Interviewer: What is the target?

Designer: It is an L,D-transpeptidase catalytic domain-containing protein from Pseudomonadota. The site combines a leucine-bearing loop, an exposed strand and an acidic helix.

Interviewer: The target sequence is: MRIAFLFFIFLLSSCSYEKKNYSLLDVKRIYVDKSERKMFLLDDLDGTVAEYDIRLGTNPIGHKIKEGDGKTPEGKYVITWHNPQSKYYKSIRISYPNSDDRKRAAALGVSPGGDIMVHGVDFASYKHHRQKKDWTAGCIAVDNQDMDEIFYNVKDGTEITIVP

The starting nanobody, numbered sequentially along its chain, is: QVQLVESGGGLVQAGGSLRLSCAASGFTGIIYFMRWYRQAPGKEREWVAAIRVRRDKKYYADSVKGRFTISRDNAKNTVYLQMNSLKPEDTAVYYCNVKIIDGGGTKYSYWGQGTQVTVSA

Modelled complex:
């Protein structure tokens, strides 16, 4: 009974998880075009395997310099962590600030900020997101369906390049 | 035996059109992704277009956007590339790629042998 019960719970969880976590994309890197408000998942031959509409920080032009500036970072980073229980549905963490970001912020006497994510939306943010307005503090926001696909197909360590 | 049969290549004058086909057979499972790549002499293979079967979403390289259209026939397991307003720089061997998932969840990737497209001035 105890082993059968654990097996039953695992099978139900595994079946639901397999349907939702049915990974079909071979993702090598992520490419974000800020000016076009697009995120691309790319394979090992730089072919597009997925494309998503995104929203940026409220001050979207230029590279993030300091905490609170509302800017979305630019440059080369990596995905460092997955959070299935985000305030914004699900999230993956971008490795901002890197060493150059930290040096620049230190020279200016400011905090570079951190916790820059690709994430979904919550109830409070949904109005702006639906109106295609940039609404984050610097994170990259996507629809929740898109976030599910990103979350289950992008591994920690995946490169992300963010261009103006 | 899994086979990808590409057809529709040939010689065409600039401004002309060609339609490439790639028919997949001899497999079990479901095709979930179909793509076109091309390789010109002395250049690296470059991505041209892709279609996600389940979502029916289509993607194009910037160099062909507005001129090329990818499509598929579900019943025939065939992907097409309609190439309009062809330019000499479209001259290349065009390769079909198909991604398949079997009943056990194993993923496979198959490439065709390529079909030559030559666009003369």
């Amino acid at each position: 009974m105890r082993i059968a019960f654990l097996f039953f719970i695992f099978l139900l969880s595994s079946c639901s998880y397999e349907k939702k976590n049915y990974s079909l994309l071979d993702v090598k890197r992520i490419y974000v075009d800020k000016s076009e408000r697009k995120m691309f998942l790319l394979d090992d031959l730089d072919g597009t395997v997925a494309e998503y509409d995104i929203r940026l920080g409220t001050n979207p032009i230029g590279h993030k310099i300091k905490e609170g500036d509302g800017k979305t970072p630019e440059g080369k980073y990596v995905i460092t962590w997955h959070n299935p229980q985000s305030k914004y549905y699900k999230s993956i963490r971008i490795s901002y600030p890197n060493s150059d970001d930290r040096k620049r912020a230190a020279a200016l006497g400011v905090s570079p900020g951190g916790d820059i994510m690709v994430h979904g939306v919550d109830f409070a943010s949904y109005k702006h997101h639906r109106q295609k307005k940039d609404w984050t503090a610097g994170c990259i926001a996507v629809d929740n369906q898109d976030m599910d696909e990103i979350f289950y197909n992008v591994k920690d360590g995946t490169e992300i390049t963010i261009v103006p | 035996q899994v086979q990808l049969v590409e057809s529709g290549g040939g010689l065409v004058q600039a401004g002309g059109s060609l339609r490439l086909s790639c028919a997949a057979s001899g497999f079990t499972g479901i095709i979930y992704f179909m793509r076109w790549y091309r390789q010109a002499p002395g250049k690296e293979r470059e991505w041209v277009a892709a279609i996600r079967v389940r979502r029916d979403k289509k993607y194009y390289a910037d160099s062909v956007k507005g001129r090329f259209t990818i499509s598929r026939d579900n019943a025939k397991n065939t992907v097409y590339l309609q190439m309009n307003s062809l330019k000499p720089e479209d001259t290349a061997v065009y390769y079909c790629n198909v991604k398949i998932i079997d009943g056990g969840g194993t993923k496979y990737s198959y490439w065709g042998q390529g079909t030559q497209v030559t666009v003369s001035a």

How do they meet?

Designer: The binder's Tyr32 rests on target Leu24, and its Tyr59 lies along the target's Thr48 to Glu51. Its arginines and lysines pair with target Asp26, Asp43 and Glu149. All structures and outcomes here are model predictions, so experiments could show something different.

Interviewer: Each variant is compared with its parent, the best design so far. What about Tyr59 to Lys in CDR2, with Lys99 to Ala in CDR3?

Designer: It ranks far worse, with no reliable placement on the target. The ring covering the target strand and the salt bridge to target Asp26 are removed together, so either loss could be responsible.

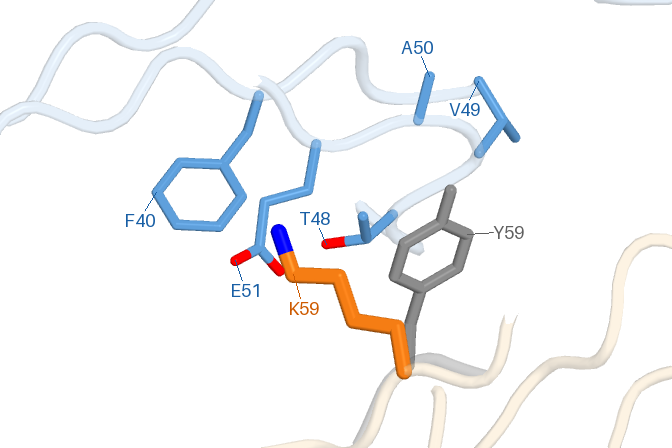
Tyr59 to Lys, overlaid on the parent's pose near target Thr48 to Glu51, with the old side chain gray, the new one orange and target residues blue. These views use one predicted model apiece and draw its polar contacts as dashes; the text goes by what most predictions agree on, which may be fewer bonds.

Interviewer: And Arg54 to Leu in CDR2, with Ile101 to Leu in CDR3?

Designer: This ranks better and becomes the parent. Position 54 still only grazes the target, while Leu101 settles against target Lys20, where isoleucine merely brushed Leu24. That packing may help, though the substitutions aren't separated.

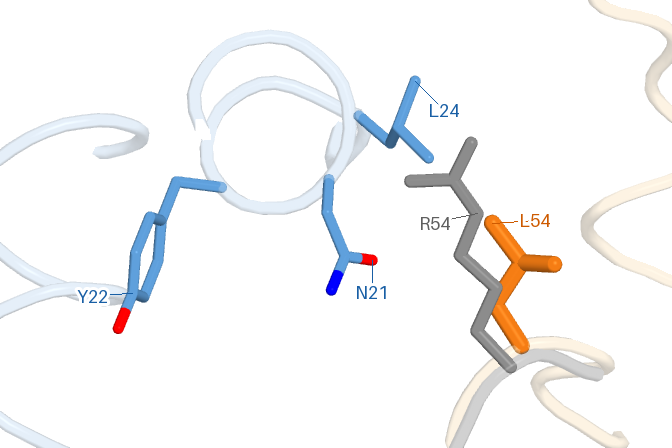
Arg54 to Leu beside target Asn21, Tyr22 and Leu24.

Interviewer: What of Phe33 to Ile in CDR1, plus Gly103 to Lys in CDR3?

Designer: The pair ranks worse. Phenylalanine packs against target Val49, which the smaller isoleucine hardly reaches. Position 103 has no lasting contact either way, so the lost ring is the likelier cause.

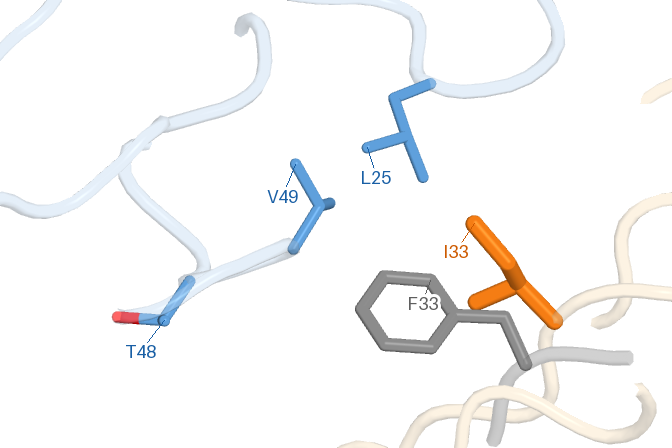
Phe33 to Ile near target Leu25, Thr48 and Val49.

Interviewer: Suppose CDR1's Tyr32 goes to Val, with Leu101 to Val and Gly105 to Ser in CDR3?

Designer: That ranks worse. Val32 loses the tyrosine's hold on target Leu24. Val101 moves onto that leucine and Ser105 takes over target Lys20, apparently without compensating.

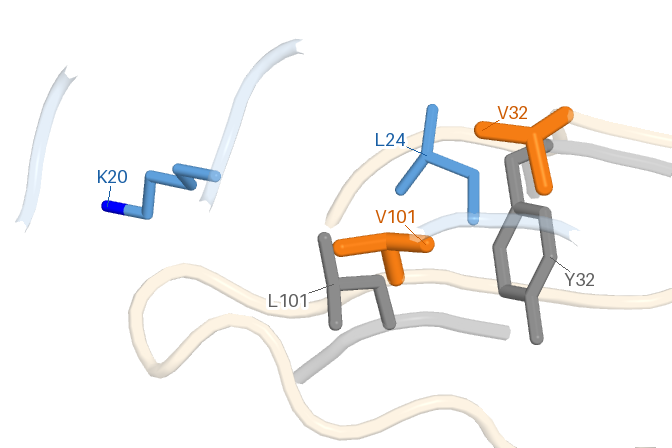
Leu101 to Val and Tyr32 to Val, with target Lys20 and Leu24.

Interviewer: How about Tyr32 to Lys with Tyr59 to Ser?

Designer: It ranks far worse, and the pose becomes uncertain. The rings over target Leu24 and the strand both give way to polar side chains, which probably cover those surfaces poorly.

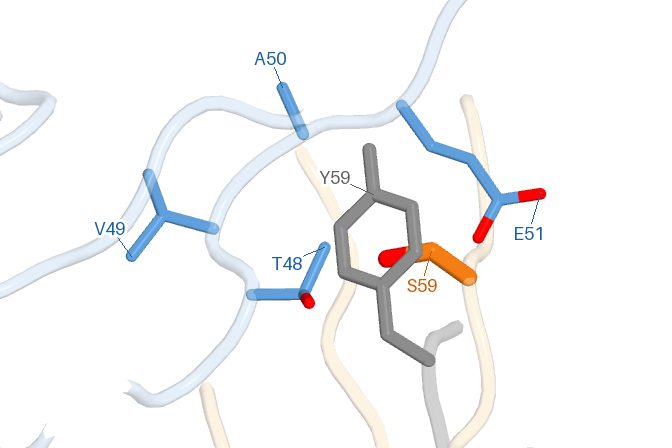
Tyr59 to Ser beside target Thr48 to Glu51.

Interviewer: Within CDR2, what about Arg52 to Ser and Tyr59 to His?

Designer: They rank far worse, with no dependable pose. Serine cannot reproduce arginine's salt bridge to target Glu149 or its reach to Leu25. Histidine keeps a ring for the strand, but a smaller, more polar one.

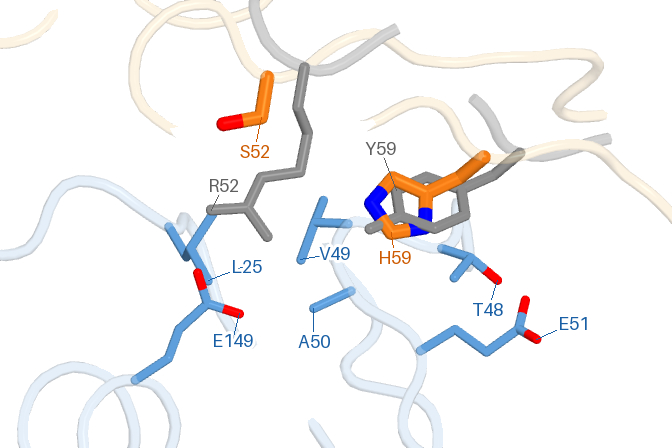
Tyr59 to His and Arg52 to Ser, near target Leu25, Thr48 to Glu51 and Glu149.

Interviewer: Take Arg35 to Tyr in CDR1, with Leu101 to Tyr and Lys107 to Thr in CDR3.

Designer: That variant ranks far worse and cannot be placed confidently. Lys107 only skims the target loop in this parent, so I suspect the lost bridge from Arg35 to target Asp43, or extra bulk near target Lys20.

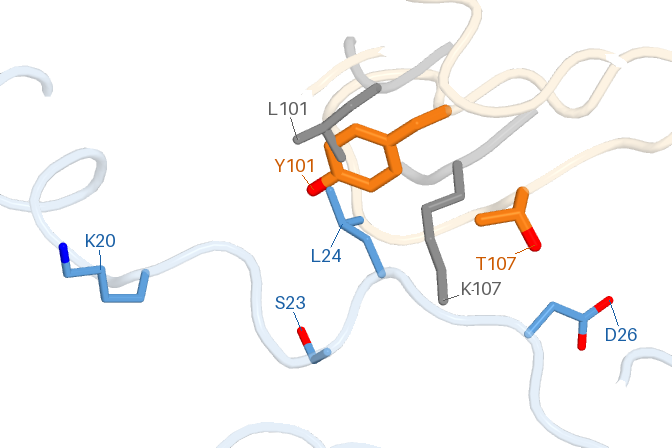
Leu101 to Tyr and Lys107 to Thr, with target Lys20, Ser23, Leu24 and Asp26.

Interviewer: And Arg35 to Asn, Tyr59 to Glu and Lys107 to Arg?

Designer: Far worse is how that ranks, without a settled pose. Position 107 stays positive, but the charge facing target Asp43 disappears, and Glu59 could repel target Glu51.

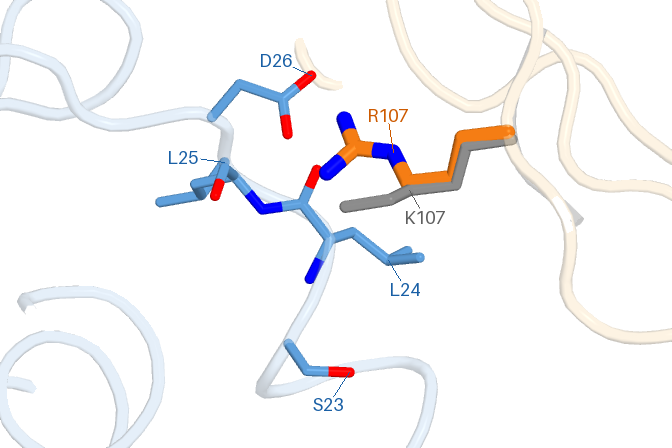
Lys107 to Arg, overlaid on the parent's pose by target Ser23 to Asp26.

Interviewer: What happens with Arg52 to Asn and Leu101 to Ile?

Designer: The variant ranks worse. Asn52 gives up the bridge to target Glu149, and Ile101 leaves target Lys20 to brush Leu24. The binder's Arg55 gains packing on Glu149, seemingly too little to make up the difference.

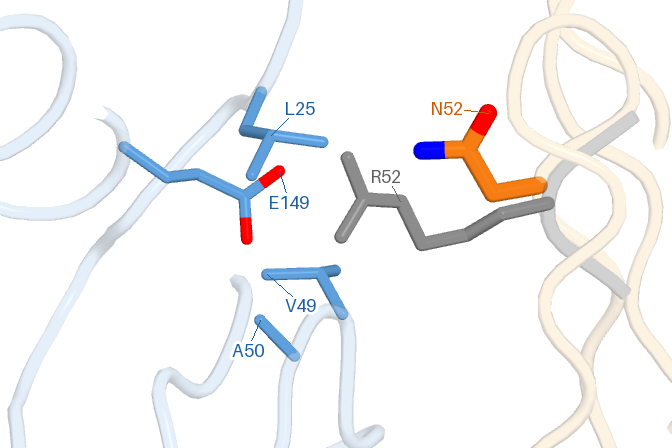
Arg52 to Asn near target Leu25, Val49, Ala50 and Glu149.

Interviewer: What if Arg52 to Asn comes with Lys57 to Arg in CDR2 and Lys107 to Pro?

Designer: That combination ranks better and is carried forward as the parent. The pose shifts: Asn52 hydrogen-bonds to target Glu149, Arg57 bridges to target Asp146 where lysine had no stable partner, and Pro107 packs against target Tyr22. The binder's Arg55 also reaches Asp146, Phe33 gains target Leu25, and Tyr32 bonds to target Leu24's backbone. Asn52 appeared in a worse variant too, so its value probably depends on its companions.

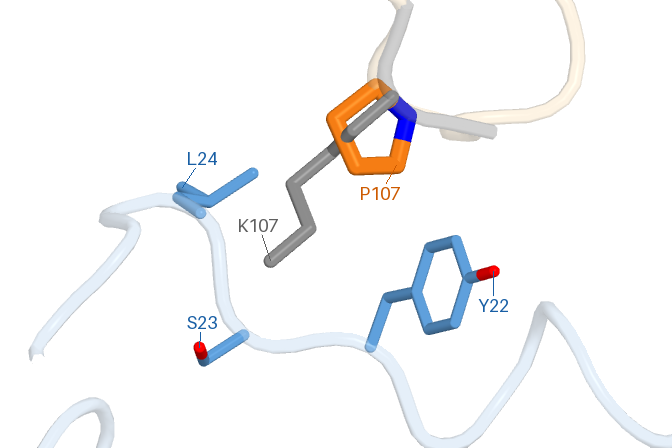
Lys107 to Pro beside target Tyr22, Ser23 and Leu24, with the old binder overlaid on the new pose.

Interviewer: How do Tyr32 to Trp, Tyr59 to His and CDR3's Tyr108 to Glu fare?

Designer: They rank far worse, leaving the pose unresolved. Tyr108 has no persistent contact, which points toward the other tyrosines, on target Leu24 and the strand. Simply keeping rings there may not suffice.

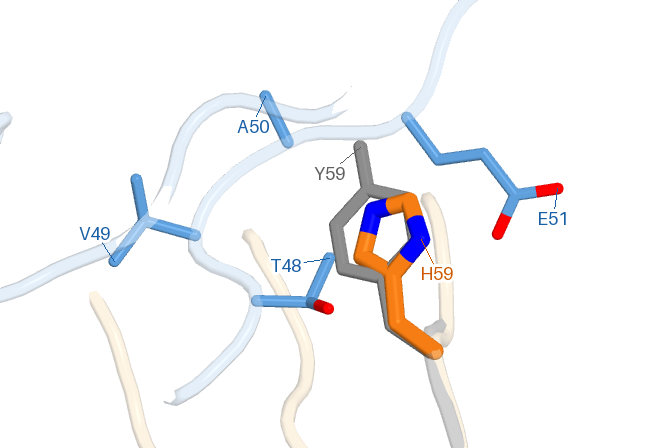
Tyr59 to His, overlaid on the parent's pose along target Thr48 to Glu51.

Interviewer: And Thr106 to Glu with Pro107 to Lys, both in CDR3?

Designer: This ranks worse. Lysine bonds to target Ser23's backbone and leans on Leu24, but abandons Tyr22. Position 106 stays unengaged, suggesting that proline's packing or rigidity matters, although glutamate's charge could contribute.

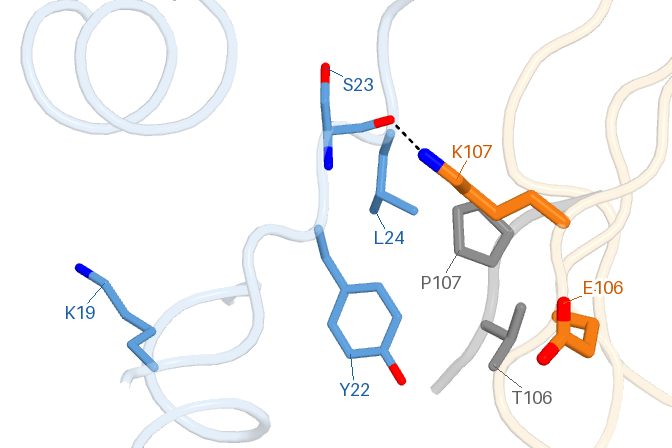
Pro107 to Lys and Thr106 to Glu, near target Lys19, Tyr22, Ser23 and Leu24.

Interviewer: What about Asn52 to Gln, Tyr59 to Lys and Leu101 to Phe?

Designer: Together they rank far worse, and no convincing pose emerges. Larger side chains replace those touching target Glu149 and Leu24, where Leu101 now sits, while the strand again loses its tyrosine.

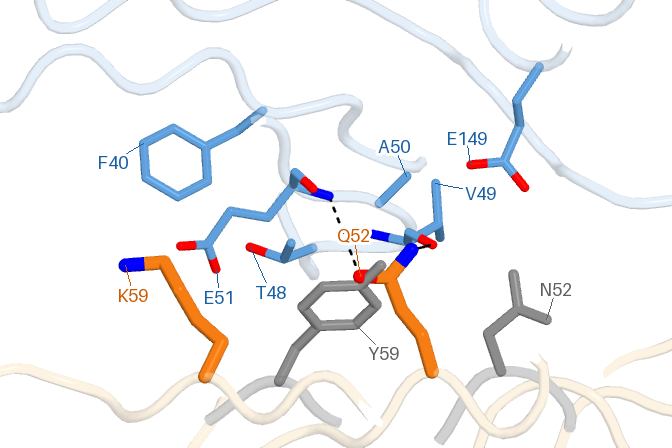
Tyr59 to Lys and Asn52 to Gln, with target Thr48 to Glu51 and Glu149.

Interviewer: Consider Asn52 to Tyr, Arg57 to Lys and Pro107 to Lys.

Designer: It ranks far worse. Tyr52 keeps a hydrogen bond to target Glu149 and adds packing, but Lys57 loses target Asp146 and Lys107 trades target Tyr22 for Ser23 and Leu24. Arginine's longer, forked tip may reach the aspartate where lysine cannot.

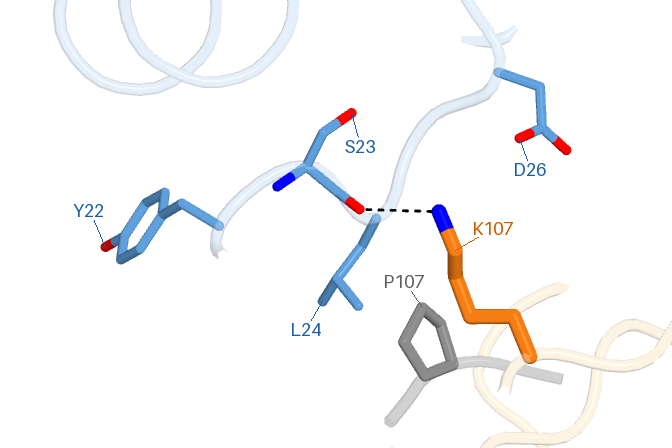
Pro107 to Lys beside target Tyr22, Ser23, Leu24 and Asp26.

Interviewer: And Tyr59 to Thr with Leu101 to Gly?

Designer: The result ranks far worse, with no trustworthy pose. Threonine is probably too short to span the target strand, and glycine offers target Leu24 no side chain.

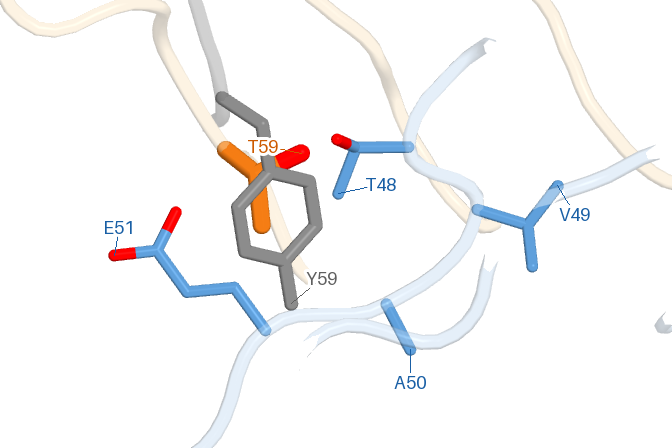
Tyr59 to Thr along target Thr48 to Glu51.

Interviewer: How about Tyr32 to Val, with Arg55 to His in CDR2?

Designer: That ranks worse. Valine loses the backbone bond and most packing at target Leu24. Histidine, shorter and mostly neutral, drops the bridges to target Asp146 and Glu149. New contacts from binder Lys99 and Ser109 to the target loop apparently don't compensate.

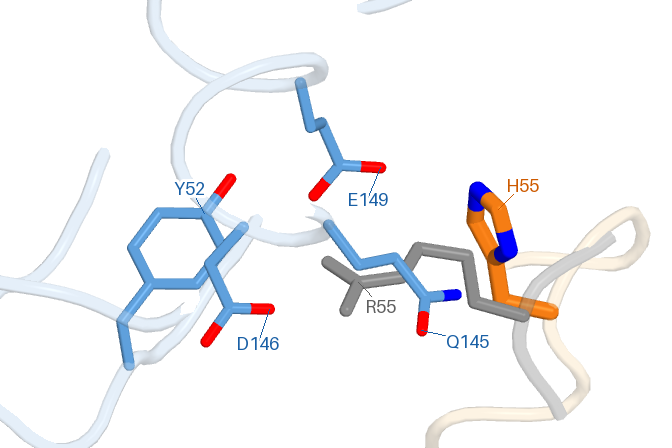
Arg55 to His near target Tyr52, Gln145, Asp146 and Glu149.

Interviewer: What does Tyr32 to Ile with Lys99 to Leu do?

Designer: It ranks far worse. Isoleucine still packs on target Leu24 but cannot make the hydrogen bond, and Leu99 forfeits the bridge to target Asp26. Hydrophobic contact seems a poor replacement for these polar links.

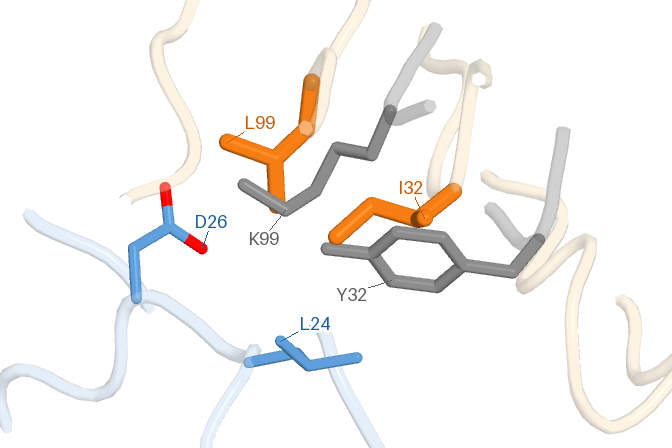
Tyr32 to Ile and Lys99 to Leu, with target Leu24 and Asp26.

Interviewer: Which design comes out best overall?

Designer: The one carrying Arg52 to Asn, Arg54 to Leu, Lys57 to Arg, Ile101 to Leu and Lys107 to Pro. It ranks far better than the start, with a confidently predicted interface.

Its sequence is: QVQLVESGGGLVQAGGSLRLSCAASGFTGIIYFMRWYRQAPGKEREWVAAINVLRDRKYYADSVKGRFTISRDNAKNTVYLQMNSLKPEDTAVYYCNVKILDGGGTPYSYWGQGTQVTVSA

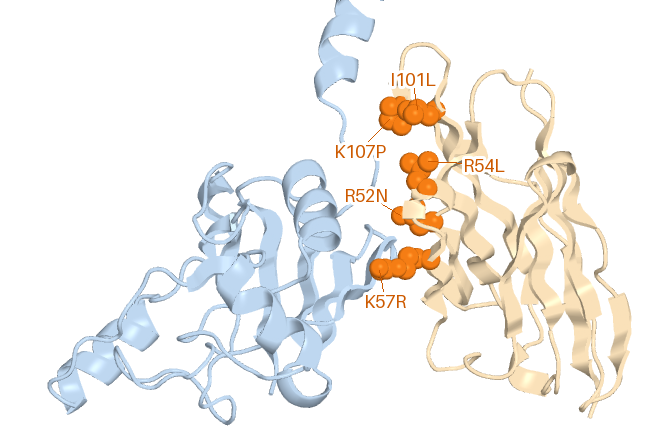
The whole final complex, with the target pale blue, the binder pale orange and side chains that differ from the start as orange spheres.

Interviewer: So what does this target want from a binder?

Designer: The predictions favor aromatic cover: Tyr59 along the target strand, Tyr32 on target Leu24, and Phe33 on target Leu25 and Val49. They favor positive side chains facing the target's acids: Arg35 at Asp26 and Asp43, Lys99 at Asp26, Arg55 at Asp146 and Glu149, and Arg57 at Asp146. In that setting, Asn52 supplies a hydrogen bond, while Leu101 and Pro107 pack against the target loop. Framework Tyr37 and Trp47 also touch the target but are never varied.

Avoid shrinking those rings or neutralizing those charges, and above all replacing Tyr59, since every variant that does so loses its predicted pose. Substitutions always come in groups here, so each position's role remains an inference.